# Nanobody edits against a bacterial 2-hydroxychromene-2-carboxylate isomerase

The binder, a nanobody, covered a patch of bacterial 2-hydroxychromene-2-carboxylate isomerase where helices and loops brought basic, acidic and nonpolar side chains together. Structures and outcomes alike were computed rather than measured, with each design judged at its predicted interface.

Target sequence: MAGTIELYFDVVSPYSYFACTQIEALAERAGGTVDWRPFLLGGVMKATGNQPPAMLPARGRYLGKDLQRWAKRYGVPFGMPSSFPARTITAQRMLVAAREQDPASVPGLALAFFRAHWGEDRPVDDPATLNAIADEAGHDGAALLEAAGTDPIKQKLRALTDEAVERGAFGAPTMYVGDEMFFGNDRLDFVEEALRAR

Starting nanobody: QVQLQESGGGLVQAGGSLRLSCAKSGRDSGIYAMGWFRQAPGKEREFVAAITVSGKIANYADSVKGRFTILRDKGMNTAYLQMNSLEPEDTAVYYCAAETDEDSLTPKFEFWGQGTQVTVSS

Here is the predicted structure of the unmutated complex.
Amino acid sequence: MAGTIELYFDVVSPYSYFACTQIEALAERAGGTVDWRPFLLGGVMKATGNQPPAMLPARGRYLGKDLQRWAKRYGVPFGMPSSFPARTITAQRMLVAAREQDPASVPGLALAFFRAHWGEDRPVDDPATLNAIADEAGHDGAALLEAAGTDPIKQKLRALTDEAVERGAFGAPTMYVGDEMFFGNDRLDFVEEALRAR
Amino acid sequence: QVQLQESGGGLVQAGGSLRLSCAKSGRDSGIYAMGWFRQAPGKEREFVAAITVSGKIANYADSVKGRFTILRDKGMNTAYLQMNSLEPEDTAVYYCAAETDEDSLTPKFEFWGQGTQVTVSS
């Protein structure tokens, strides 16, 4: 009945952060829902041969300004972290573990990891820090971290990443409404239009 | 601890086919992808193909696309490179490689085999 946005995201992606801060409100006003699908941007980039824009100096300088513009427009806290790119595989595995337990809990946990990384410069590659962030967000951080280390959770994150690549993803965030693919937070207006058309 | 052993190299006539195998051994739960590289005399080593351990995602260099197929043996820790329509320019030492860093935004192949010679005669 209601349309669904399938949202592929990685905490390492600042444009995923921006999209994730907007997507639930967007879906609600368009009469739909969001299926939050953690994946690994590293796997996507390697599978498609894309190079992160920050590795190209001119693109890196432009991205810095572009990110500040989006942060101001959305009114969200943002600064370049002390360590970039962050290693987010453990955070993403914790998000998969949360998704397996209760998909409705994923937006809150994901935004907590995004805000910690992009808004507060907390080290999201550190398991103790991830545990603390999850606890602050109302989860059992120790249990999620333990689950993140298990083979079933590792395999599920790989499966989500492979799925996105097979569907044509080449970066993050990647969003689907039905078979229509949208890339980037700057396409959210089109995502909303597609959702309303369902 | 990961050890890679290539096999299946040899001499083949142009237009022919050859299948390379790469067996992975040693204790390892972290392999993300296996791949093939090649090095012709006097040239730098170049990427040929890679496949994720799930077997679902495969990438190819443009020079081999459509002629080479990378495969993996489900559950056996072996990757294969099926090489069809071979040309003299495919003559090289072929190396198997493995990548463990799933989270890296760029490919990082950390483990390498000793190489196997493929020679394509005209």

Numbering runs sequentially along each chain, not by an antibody scheme. Each candidate was built from and compared with the template, the best design up to that point.

## D101→W

Compared with the template, the binder carrying D101→W in CDR3 showed a loss of predicted affinity. The aspartate had formed a salt bridge with target R87 and a backbone hydrogen bond to target K46. The candidate had no reliable pose, but losing the charge pair was a plausible cause.

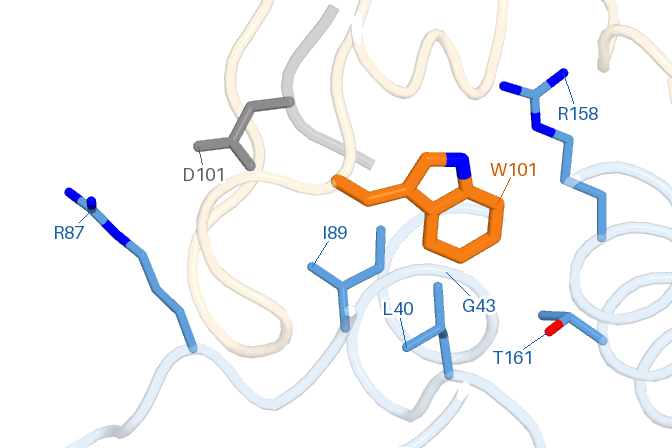
D101→W near target G43, R87 and I89, with the old side chain gray, the new one orange and target residues blue. Throughout, dashed lines are the polar contacts of just the one model drawn; the text goes by what most predictions agree on, which may be fewer bonds.

## I31→L, T52→I and D101→Y

Bearing I31→L in CDR1, T52→I in CDR2 and D101→Y in CDR3, the binder was predicted to bind far less strongly. Neither I31 nor T52 had touched the target steadily, while tyrosine removed the acid that paired with target R87. The pose was uncertain, and no single edit could be blamed.

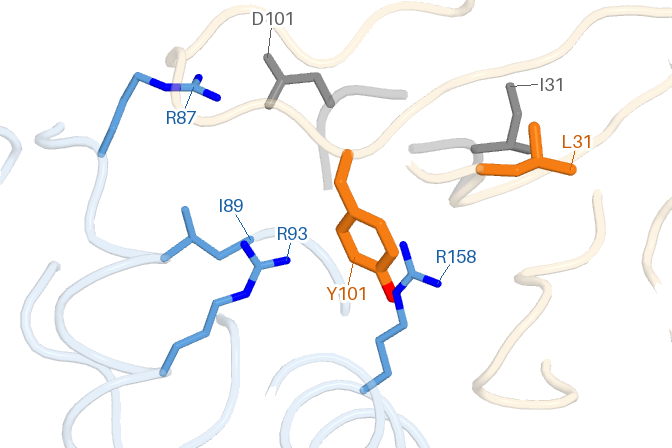
D101→Y and I31→L, laid onto the template's pose, with target R87, R93 and R158.

## D101→S, E102→L and D103→E

The model said that D101→S, E102→L and D103→E, all in CDR3, greatly weakened the interface. E102 had bridged target R93 and R158 while resting against L40 and I89. D103 had hydrogen-bonded to the backbone of target T88 and I89. Removing two acids and lengthening the third probably spoiled the fit to this basic patch, though no dependable pose emerged.

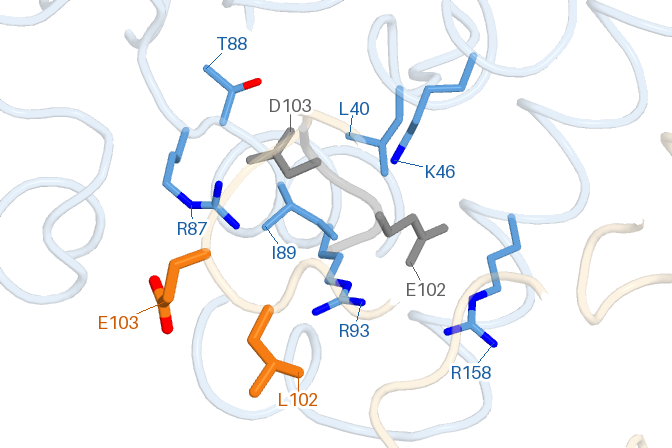
D103→E and E102→L, laid onto the template's pose, with target R87, R93 and R158.

## Y32→H, D103→Y and P107→L

Predicted affinity fell sharply with Y32→H in CDR1 plus D103→Y and P107→L in CDR3. Y32 had only grazed target G43 and K46, and P107 had leaned on K46. Tyrosine took away the D103 carboxylate, a good acceptor for backbone hydrogen bonds, but the three effects were inseparable and the pose unresolved.

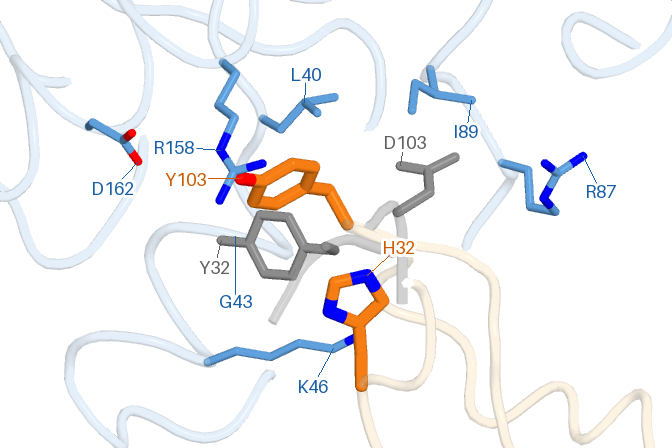
D103→Y and Y32→H with target K46, R87 and I89.

## S54→Y, N59→I and D103→W

With S54→Y and N59→I in CDR2 and D103→W in CDR3, the binder was expected to bind less strongly. S54 had hydrogen-bonded to target D162, and N59 to the backbone of target K46 and A47. Three small polar groups gave way to bulkier, greasier ones, which may have cost hydrogen bonds, although the model could not place the candidate with confidence.

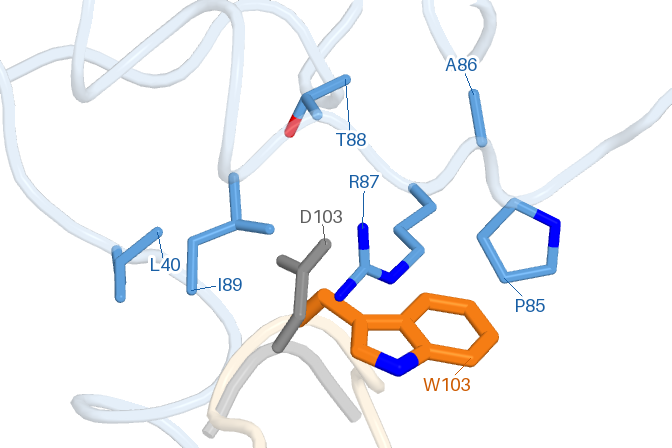
D103→W with target R87, T88 and I89.

## K56→R

In the model, K56→R in CDR2 strengthened the interface. The lysine had hardly reached target D162 and E166, whereas arginine lay against D162 and formed a salt bridge with E166. Its broad guanidinium group apparently engaged this acidic helix face better. The candidate became the template.

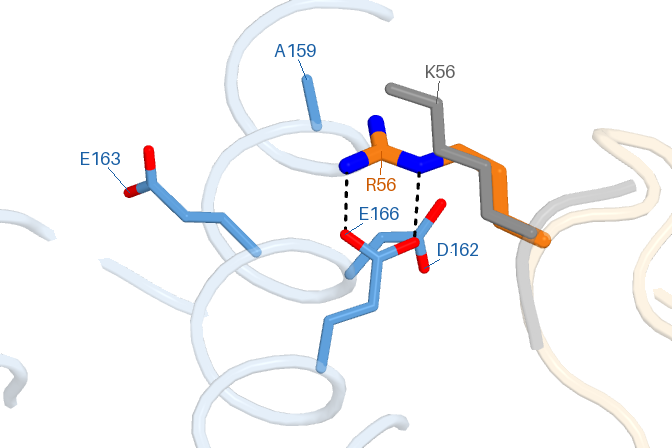
K56→R with target D162, E163 and E166.

## L105→M

The binder carrying L105→M in CDR3 showed essentially no change in predicted affinity. Leucine had sat against target L41, P52 and P85. Flexible methionine kept L41 and P52, gave up P85 and reached V12, G42 and M45, seemingly an even exchange of nonpolar contacts. The template kept leucine.

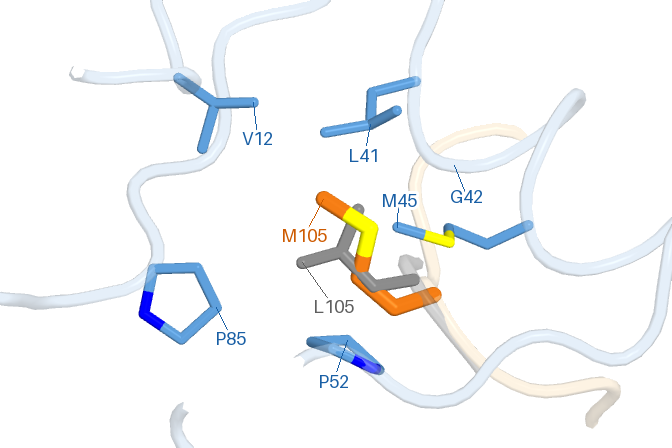
L105→M with target V12, L41, M45, P52 and P85.

## E99→Y

Bearing E99→Y in CDR3, the binder was modelled as binding far less strongly. The glutamate had lain against target K46 and formed a salt bridge with it. No trustworthy pose was found, but the result suggested that a neutral ring could not stand in for the lysine's charged partner.

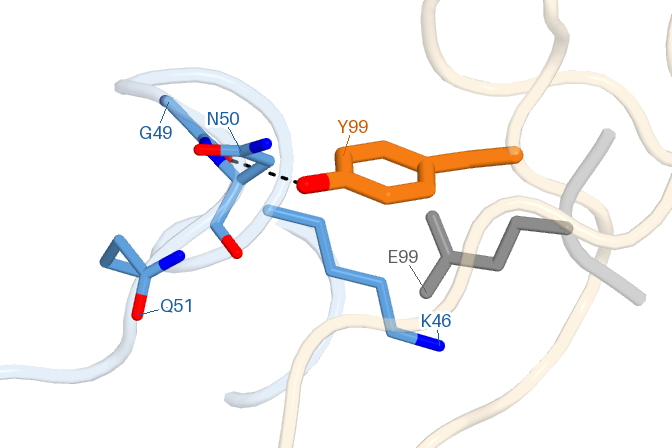
E99→Y with target K46, N50 and Q51.

## D103→K

The model indicated that D103→K in CDR3 severely weakened the interface. In this template, D103 formed a salt bridge with target R87 as well as its bonds to the T88 and I89 backbone. Lysine could not accept those hydrogen bonds and would likely repel R87, though its placement remained uncertain.

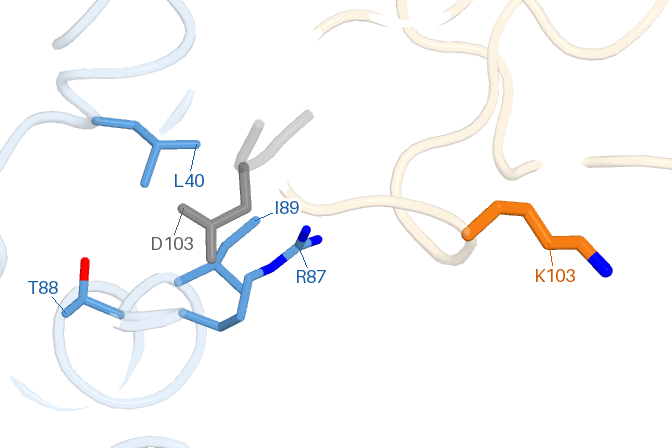
D103→K, laid onto the template's pose, with target R87, T88 and I89.

## S104→Q

Relative to the template, S104→Q in CDR3 brought a large loss of predicted affinity. Serine had bonded to target K46 through its own backbone, which glutamine could also do in principle, so that contact did not explain the loss. Crowding or a changed loop shape was possible, but there was no reliable pose to check.

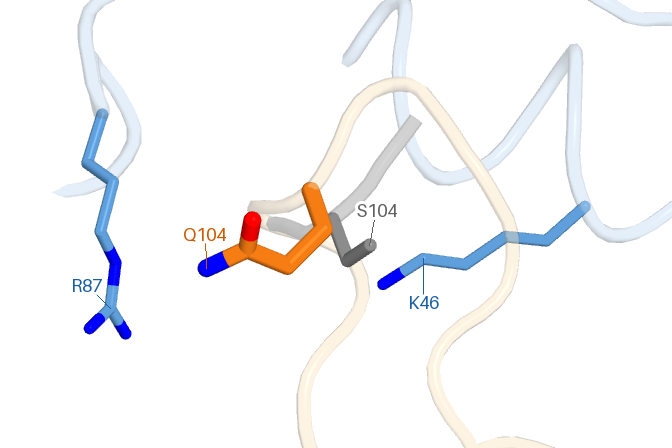
S104→Q with target K46 and R87.

## S54→A, L105→I and P107→A

With S54→A in CDR2 and L105→I and P107→A in CDR3, the binder was predicted to bind much more weakly. The edits removed the hydroxyl that bonded to target D162, moved a branch point beside target L41 and P52, and deleted the proline ring resting on target K46. Any of these could have mattered, and the pose was unresolved.

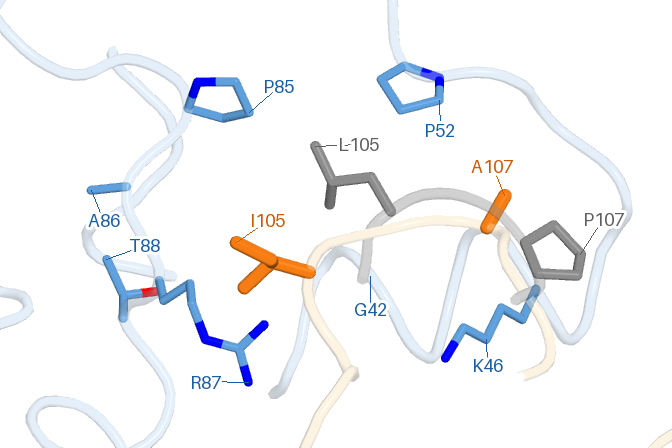
L105→I and P107→A with target K46, P52 and P85.

## I31→D, L105→M and P107→W

According to the model, I31→D in CDR1 with L105→M and P107→W in CDR3 strengthened the interface. Where I31 had made no steady contact, aspartate formed a salt bridge with target R158, despite approaching the like-charged target D151. M105 contacted target V12, L41, G42 and P52, and W107 took over proline's contact with target K46. Binder V53 also settled against R158.

Because L105→M alone had been neutral, the gain plausibly came from the other edits, but neither was isolated. All three entered the template.

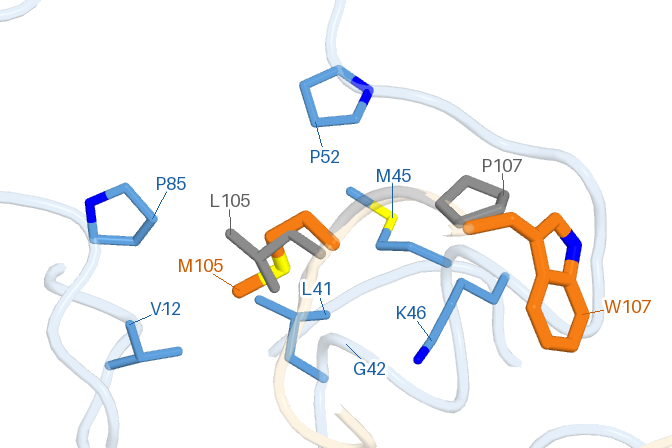
L105→M and P107→W with target V12, L41, K46 and P52.

## I57→F

The binder carrying I57→F in CDR2 showed a gain in predicted affinity. Phenylalanine touched the same target residues as isoleucine, A47, D162, V165 and E166, so the larger ring probably filled the space between these helices better. Binder T52 gained packing against target A47 as binder N59 lost it, and binder D31 was no longer close to target D151. The edit was carried forward.

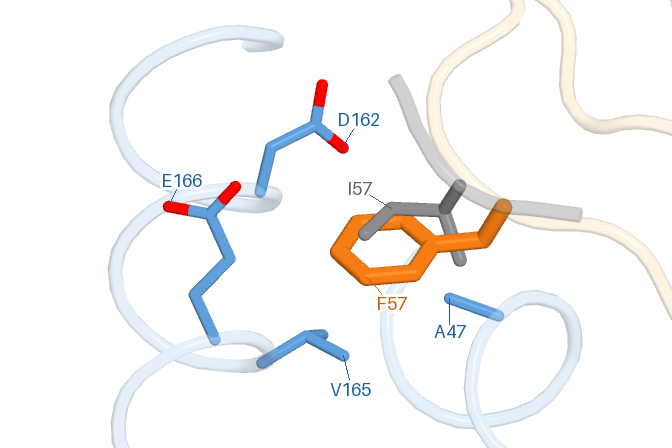
I57→F with target A47, D162, V165 and E166.

## T106→G

Bearing T106→G in CDR3, the binder was expected to bind with about the same strength. In this template threonine only brushed target K46, as did glycine, so the side chain seemed to contribute little. Binder S104 traded its backbone bond to K46 for another hydrogen bond to that residue, and binder D103 came near the like-charged target D10. Threonine stayed.

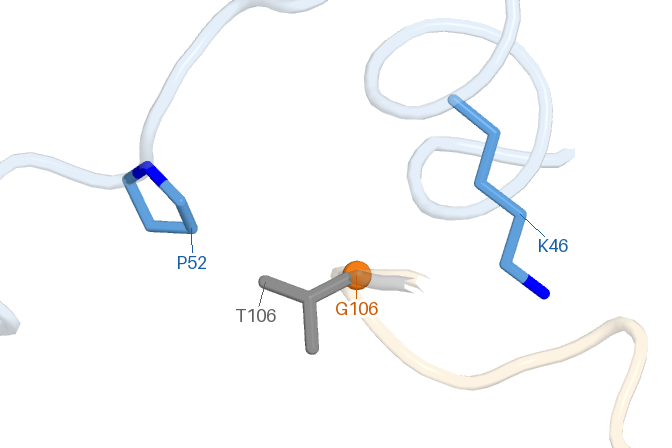
T106→G with target K46 and P52.

## E102→D, M105→W and T106→W

The model said that E102→D, M105→W and T106→W, all in CDR3, greatly weakened the interface. The shorter D102 paired with target K46 and R87 instead of R93 and R158. Binder D101 lost its bonds to K46 and R87, while binder D103 paired with R87 and binder K108 came unfavorably close to it.

W105 added contacts with target P52, F84 and P85, and W106 reached target M55. That extra packing apparently did not offset the rearranged charge network, though the responsible edit was not identified.

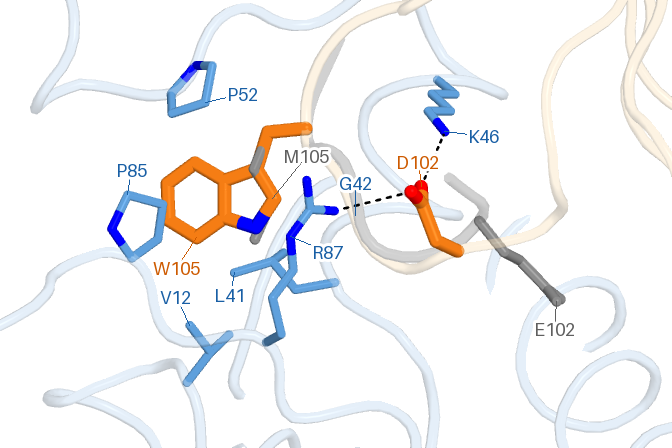
M105→W and E102→D with target L41, K46, P52 and R87.

## The best design

The best design combined I31→D, K56→R, I57→F, L105→M and P107→W. Its interface was confidently modelled, and its predicted binding was far better than that of the starting nanobody.

Final nanobody: QVQLQESGGGLVQAGGSLRLSCAKSGRDSGDYAMGWFRQAPGKEREFVAAITVSGRFANYADSVKGRFTILRDKGMNTAYLQMNSLEPEDTAVYYCAAETDEDSMTWKFEFWGQGTQVTVSS

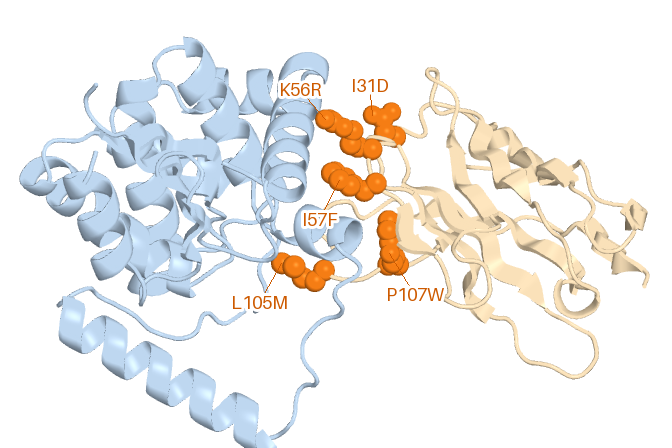
The final complex, with the target pale blue, the binder pale orange and side chains that differ from the start as orange spheres.

## What this target wants from a binder

The predictions favored acids facing the target's basic residues: binder E99 for K46, D101 for R87, E102 for R93 and R158, and D103 for the backbone of T88 and I89. Binder D31 added a partner for R158, although its benefit was never tested alone. Target K46 also bonded to the CDR3 backbone and supported binder W107.

In CDR2, the models preferred arginine at binder position 56 for target E166 and phenylalanine at 57 against target A47 and V165, with S54 and N59 supplying hydrogen bonds. Binder position 105 accepted leucine or methionine beside target L41, and 106 tolerated glycine.

The predictions argued against aromatics at binder positions 99 and 101, lysine at 103 and glutamine at 104. Every candidate that altered the CDR3 stretch from 99 to 104 fared worse, so the models favored keeping it intact and seeking gains around it.